A phenylalanine sits on a helix of the serine/threonine-protein kinase RsbW from Desulfoluna, in a hydrophobic patch bordered by charged side chains. Our 73-residue minibinder covers that patch with its third and fourth helices. All structures and outcomes here are computed, and none is measured.

Target: MTHFAVTKKNDGLEINMQASLALVDRAVDEVTVFCRERGISRSLFAIVITMREGLTNAVRHGASLSPDSPVRFSIFLTDDTIHMEFEDKGPGFDWQTMIDTQAASDSEGGRGIEIMRKYCHNMAYSKRGCRLHLSIRISGEDLD

Starting binder: MSAREREWLADPDGNYDELERRWRALAATGVLSPEYWRVLEEILRLQLFFQKLPGAPEELKAELAALMEEIEQ

This is the structural model for those sequences.
């Protein structure tokens, strides 16, 4: 019962998958192709490393309910900015408390938020905590 | 402090050398494998840890910063 579905759009893609850490690597492969098709090479590191952190968090949060719990990921490029969104069906995740505590934290999750803050131009989350949005401005060199 | 971070503190230079060796071997394949990204993430996490650590060796911090600059290119 492994679910992993990719929907491609103009300058974007969406991945709907079950909350399984094994599927994170498949999602990264899809995003790597998406970026290469658009000439994104120098920014690929930042995109993939922050994507892995966001998706791993969404998967762990969703998996706490069920291994079949859905996780949605999307990436799109607009105005030289990559936007990524991570959504899970968990009972609500307090991103603000997680951000505040993990900034001072020594856990593996705490380093994930520091990574996002290091590489992302913006980071926003829903008040219910089910969705995280990250943005990364593409380097001018990647557009050449 | 996590168990991972305690491992890093027990042998900082040895852990740095091992991660650099692994990253270079993976990068030489030209394949952006799951292991490539996991090792790279480990290096970044190590850099972030030592940047915040009071009294961390300045040479190690400089080596990590230089490696990350190379990786990001």
């Amino acid at each position: 019962m492994t679910h992993f579905a990719v929907t491609k759009k103009n300058d974007g893609l969406e991945i709907n998958m079950q909350a399984s850490l094994a599927l994170v690597d498949r999602a990264v492969d899809e995003v790597t192709v998406f970026c290469r098709e658009r000439g994104i090479s120098r920014s690929l590191f930042a995109i993939v490393i922050t994507m892995r952190e966001g998706l791993t968090n969404a998967v762990r949060h969703g998996a706490s309910l069920s291994p079949d719990s859905p996780v949605r990921f999307s990436i799109f490029l607009t105005d030289d900015t990559i936007h990524m969104e991570f959504e899970d069906k968990g009972p609500g995740f307090d991103w603000q408390t997680m951000i505040d505590t993990q900034a001072a934290s020594d856990s593996e999750g705490g380093r994930g938020i520091e990574i996002m803050r290091k590489y992302c131009h913006n980071m926003a989350y829903s008040k219910r905590g089910c969705r995280l949005h990250l943005s990364i401005r593409i380097s001018g060199e990647d557009l050449d | 402090m996590s168990a991972r971070e305690r491992e890093w503190l027990a042998d900082p230079d040895g852990n740095y050398d091992e991660l650099e060796r692994r990253w270079r071997a993976l990068a030489a394949t030209g394949v952006l494998s799951p292991e490539y990204w996991r090792v790279l993430e480990e290096i970044l996490r190590l850099q972030l840890f030592f940047q915040k650590l009071p009294g961390a060796p300045e040479e190690l911090k400089a080596e990590l910063a230089a490696l990350m600059e190379e990786i990001e290119q």

Each design builds on the best so far, the baseline.

## Design 1: Glu72Trp

The binder's Glu72, in helix 4, rests against target Phe45 and hydrogen-bonds to target Tyr119. With Glu72Trp, the binder is predicted to bind far less avidly. No reliable pose emerges, so there are no new contacts to inspect. The bulky ring may simply not fit where glutamate does.

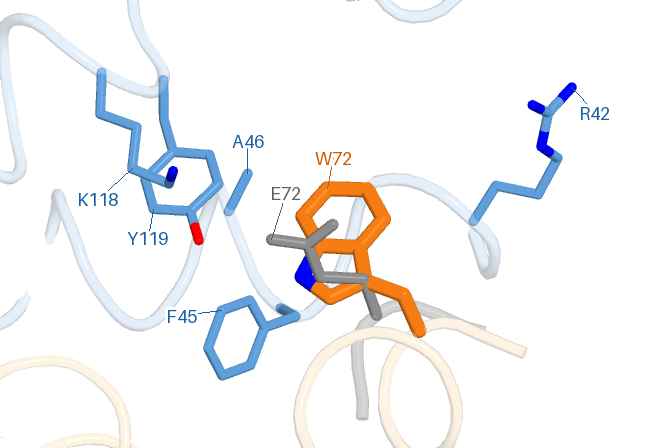
Glu72Trp, with the old side chain gray, the new one orange, and target Phe45, Lys118 and Tyr119 blue. The close-ups each come from a single predicted structure, whose polar contacts are dashed; the text counts only contacts that most of the models share.

## Design 2: Pro34Trp

Pro34, early in binder helix 3, touches target Asp25. Honestly, the Pro34Trp mutant looks like a step backward in the predictions. Tryptophan still touches Asp25, so the contacts don't explain it. Compact, rigid proline may suit the start of a helix better.

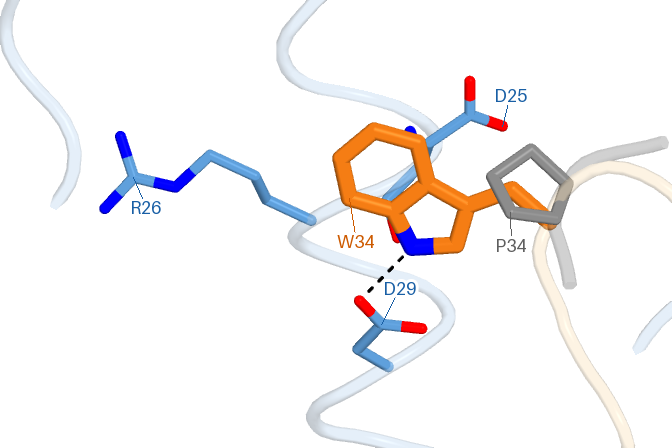
Pro34Trp beside target Asp25, Arg26 and Asp29.

## Design 3: Lys52Ser

Farther along helix 3, Lys52 forms a salt bridge with target Glu114. Given Lys52Ser, the model expects improved binding, and this becomes the baseline. Serine gives up the bridge and only grazes target Arg111, while binder Arg45 trades target Arg111 and the Glu108 backbone for Ile115. That rearrangement may be worth more than the lost charge pair.

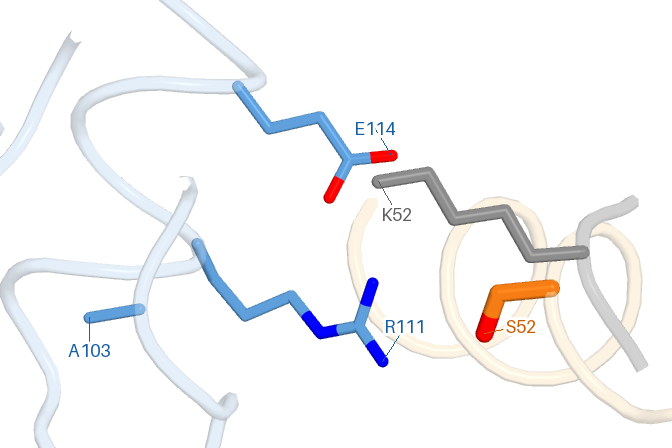
Lys52Ser with target Arg111 and Glu114.

## Design 4: Arg38Tyr

The binder's Arg38, in helix 3, pairs with target Asp25. With Arg38Tyr, predicted binding stays much as before, so arginine remains. Tyrosine loses the salt bridge and brushes target Arg52. Removing a positive charge near Arg52 may offset that loss.

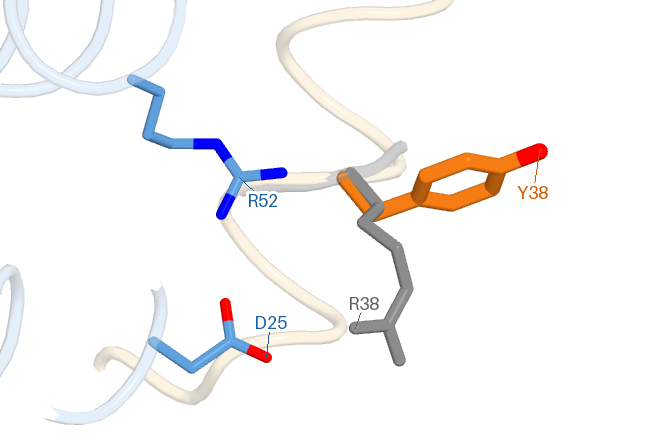
Arg38Tyr with target Asp25 and Arg52.

## Design 5: Leu44Phe

Midway along helix 3, the binder's Leu44 nestles against target Ile115, Lys118 and Tyr119. The modelled Leu44Phe mutant looks like a big step backward. The binder can no longer be placed with confidence, perhaps because a space that suits leucine cannot take a larger, flat ring.

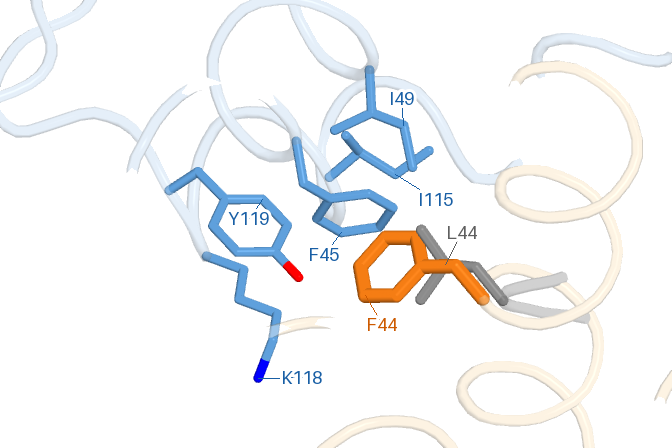
Leu44Phe among target Ile115, Lys118 and Tyr119.

## Design 6: Glu41Val

Glu41, in binder helix 3, touches target Ile49 and bridges to Arg52, although the target's like-charged Glu53 lies close. Given Glu41Val, the model expects diminished binding. Valine keeps the Ile49 contact but cannot pair with Arg52, which is the likely cost. Nearby packing shifts too, with binder Leu44 losing target Lys118.

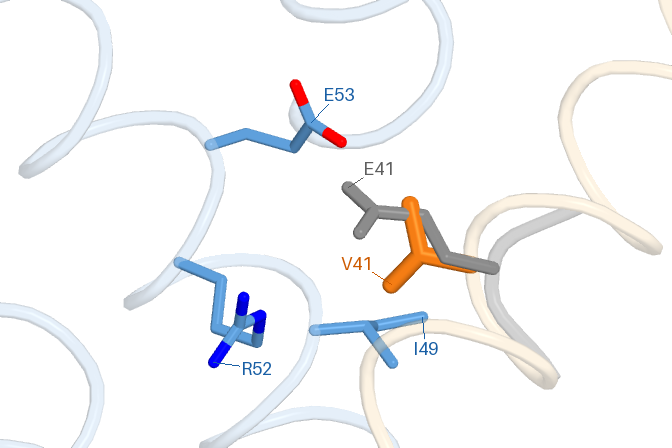
Glu41Val facing target Ile49, Arg52 and Glu53.

## Design 7: Glu41Ile

The same glutamate, with its bridge to target Arg52, now becomes isoleucine. With Glu41Ile, the binder is expected to bind less avidly. Isoleucine reaches both Ile49 and Arg52, but hydrophobic contact apparently cannot replace the charge pair. Glu41 stays.

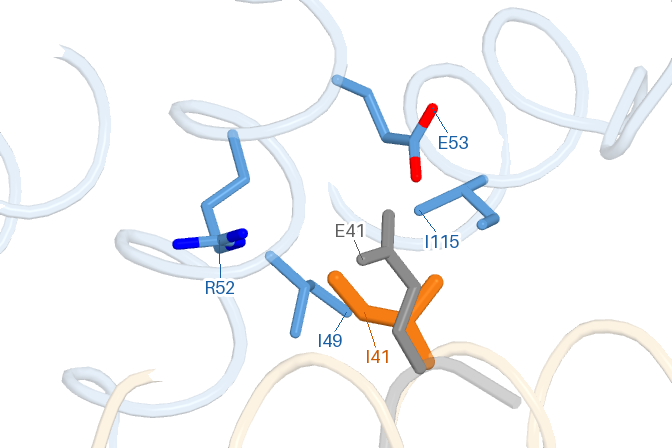
Glu41Ile with target Ile49, Arg52, Glu53 and Ile115.

## Design 8: Gln47Phe

Gln47, in binder helix 3, has no lasting contact with the target. Honestly, the Gln47Phe mutant looks like an improvement in the model, and it becomes the baseline. The ring only skims target Lys118, too little to explain the gain.

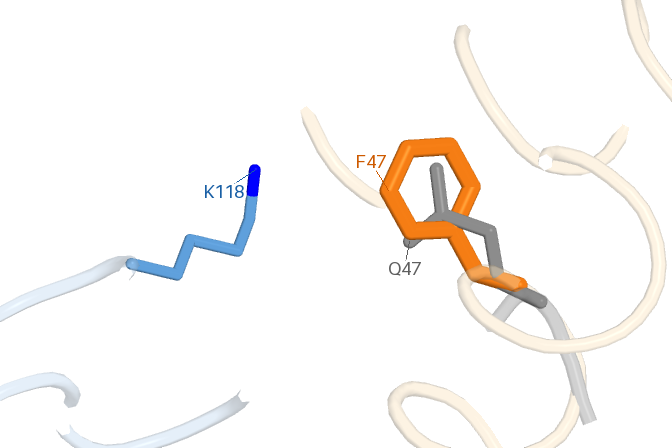
Gln47Phe near target Lys118.

## Design 9: Glu20Arg

Glu20 sits in binder helix 2, away from the target. Given Glu20Arg, the model expects essentially unaltered binding, and the baseline stands. Arginine finds no partner either, so the reversed charge is probably too distant to matter.

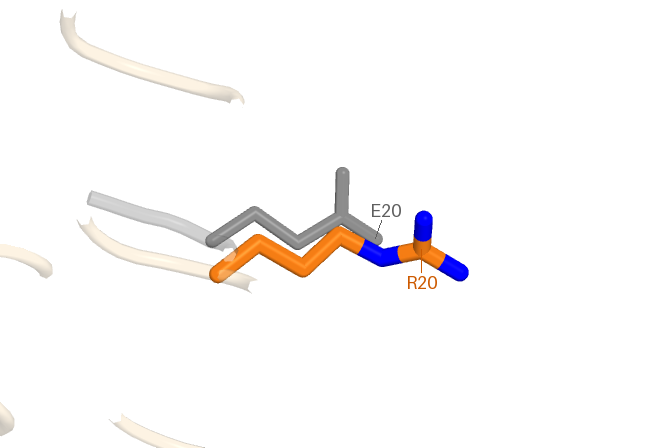
Glu20Arg, with no target residue close enough to draw.

## Design 10: Glu7Gly

Glu7, in binder helix 1, also lacks a regular target partner. With Glu7Gly, the binder is predicted to bind about as before, and the substitution is not kept. Glycine likewise stays clear of the interface.

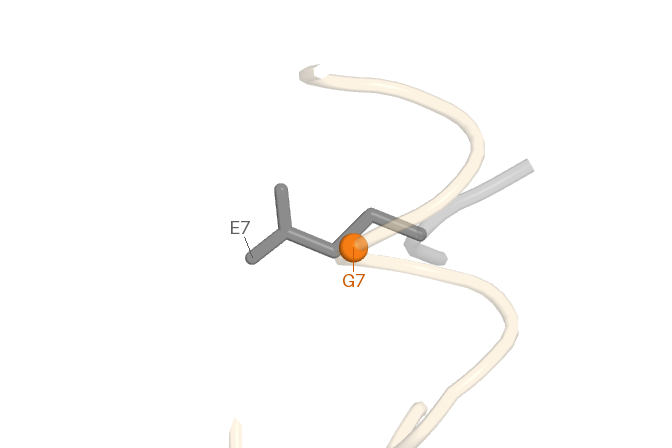
Glu7Gly, with no target residue in range.

## Design 11: Met1Leu + Pro34Tyr

At the binder's tip, Met1 makes a backbone hydrogen bond to target Asp106, while Pro34 leans on target Asp25. The Met1Leu + Pro34Tyr mutant looks like a large step backward in predicted binding. Leu1 scarcely reaches Asp106, Tyr34 still meets Asp25, and binder Trp37 loses target Leu44. An aromatic residue at 34 is again suspect, but the two effects can't be separated.

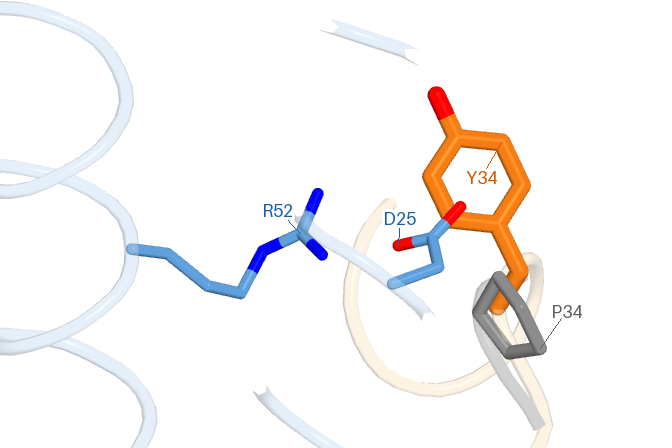
Pro34Tyr with target Asp25 and Arg52.

## Design 12: Arg6Lys

Arg6, in binder helix 1, makes no sustained target contact. Given Arg6Lys, the model expects about the same binding, so arginine stays. Lysine keeps the charge and adds no contact, which probably leaves the target little to notice.

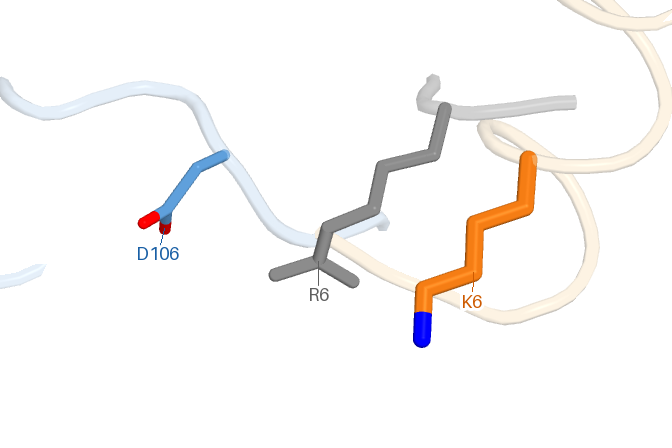
Arg6Lys near target Asp106.

## Design 13: Asp13Gln + Leu40Gly

Asp13, in binder helix 2, is off the interface, whereas Leu40, in helix 3, lies against target Phe45. With Asp13Gln + Leu40Gly, the binder is predicted to bind more avidly, and both substitutions join the baseline.

Gln13 remains out of contact, Gly40 hardly meets Phe45, and binder Glu72 gains a salt bridge to target Lys118. Glycine usually destabilizes a helix, but removing bulk here might let the binder settle differently. Neither substitution is tried alone, so neither can claim the gain.

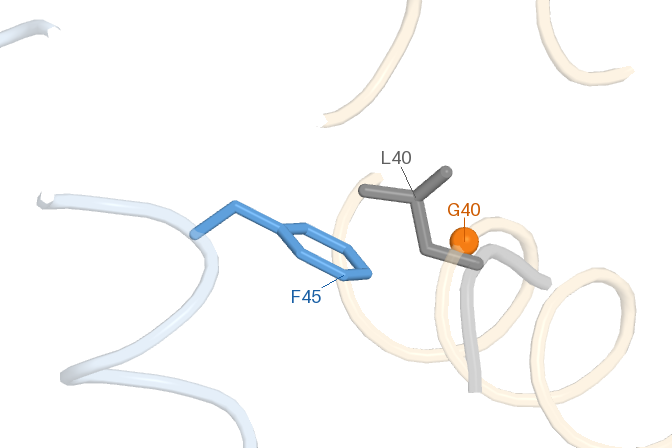
Leu40Gly beside target Phe45.

## Design 14: Trp37Ile

The binder's Trp37, in helix 3, spreads across target Leu44, Phe45 and Val48. Honestly, the modelled Trp37Ile mutant looks like a major step backward. Isoleucine holds only Val48. Binder Leu32 picks up target Leu44, but binder Met68 and Glu72 slip off Phe45. The broad indole seems to cover the patch and help seat helix 4.

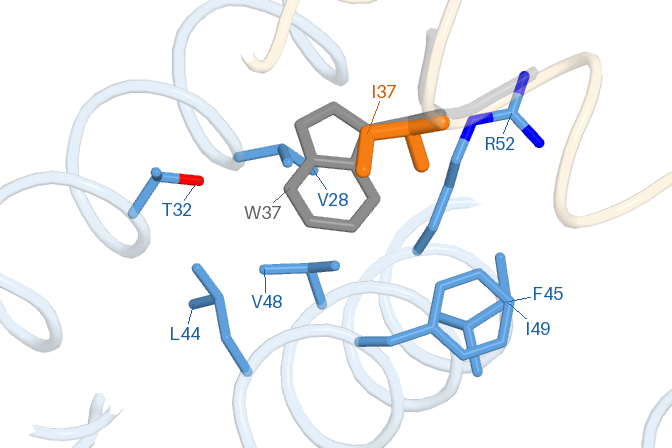
Trp37Ile against target Leu44, Phe45 and Val48.

## Design 15: Arg45Tyr

Arg45, in binder helix 3, bridges to target Glu53 and touches Ile115. Given Arg45Tyr, the model expects little change in binding, and arginine is retained. Tyrosine hydrogen-bonds to Glu53 and lies against target Arg111 and Ile115, which plausibly compensates for the missing salt bridge.

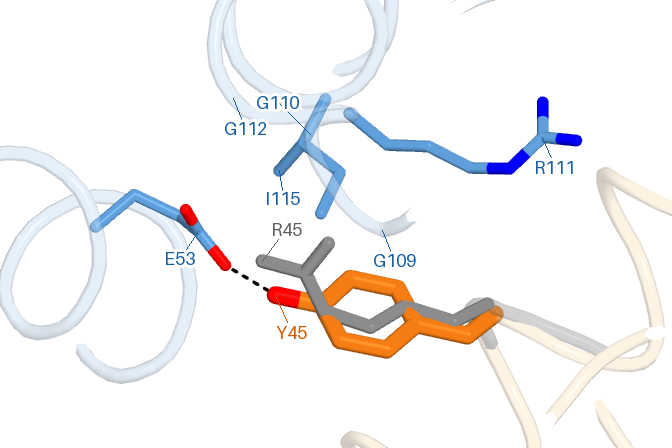
Arg45Tyr with target Glu53, Arg111 and Ile115.

## Design 16: Phe47Asp

The binder's Phe47 has only a glancing contact with target Lys118. With Phe47Asp, the binder is predicted to bind much as before, so phenylalanine stays. Aspartate makes no lasting contact, suggesting that this baseline does not depend on an aromatic ring there.

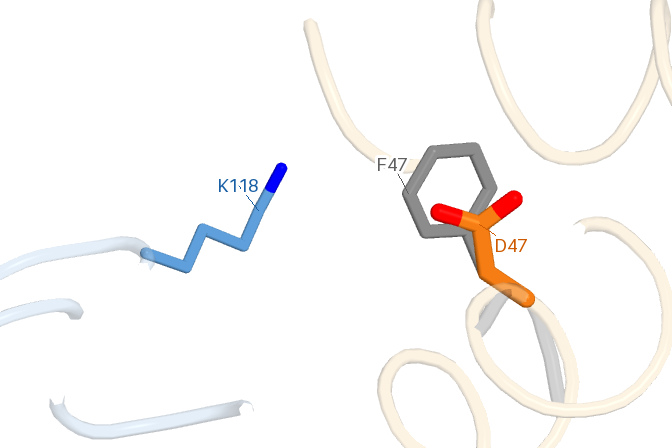
Phe47Asp near target Lys118.

## What this target wants

The best overall is design 13, carrying Asp13Gln + Leu40Gly + Gln47Phe + Lys52Ser. It is predicted to bind far better than the start, with a confidently modelled interface.

Final binder: MSAREREWLADPQGNYDELERRWRALAATGVLSPEYWRVGEEILRLFLFFQSLPGAPEELKAELAALMEEIEQ

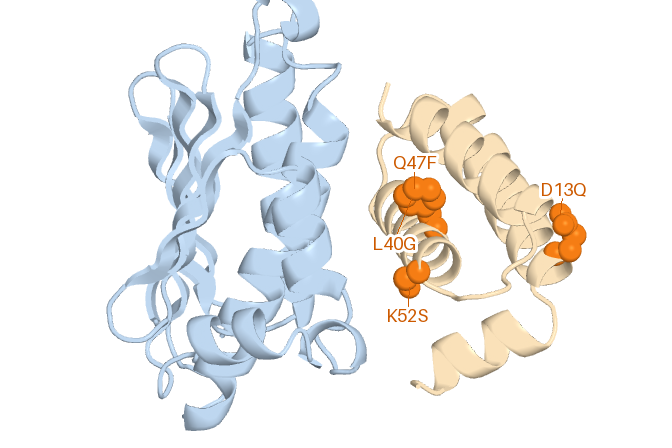
The final complex, with the target pale blue, the binder pale orange and side chains that differ from the start as orange spheres.

The predictions favor a closely fitted hydrophobic center. On the binder, that means a broad tryptophan at 37 over target Leu44, Phe45 and Val48, and a leucine at 44 against target Ile115, Lys118 and Tyr119. Binder Met68 and Ile71 also cover Phe45, though neither is varied here.

Around that center, they favor glutamate at binder position 41 for target Arg52, and at 72 for target Lys118 and Tyr119. Binder position 45 accepts arginine or tyrosine, both able to bond with target Glu53. Other salt bridges look dispensable: tyrosine matches arginine at 38, and serine beats lysine at 52. Gly40 is favored together with Gln13, while position 47 shows no clear chemical rule.

The changes to avoid, by these predictions, are shrinking binder Trp37 to isoleucine, making Glu41 hydrophobic, and putting bulky aromatics in place of its Pro34, Leu44 or Glu72.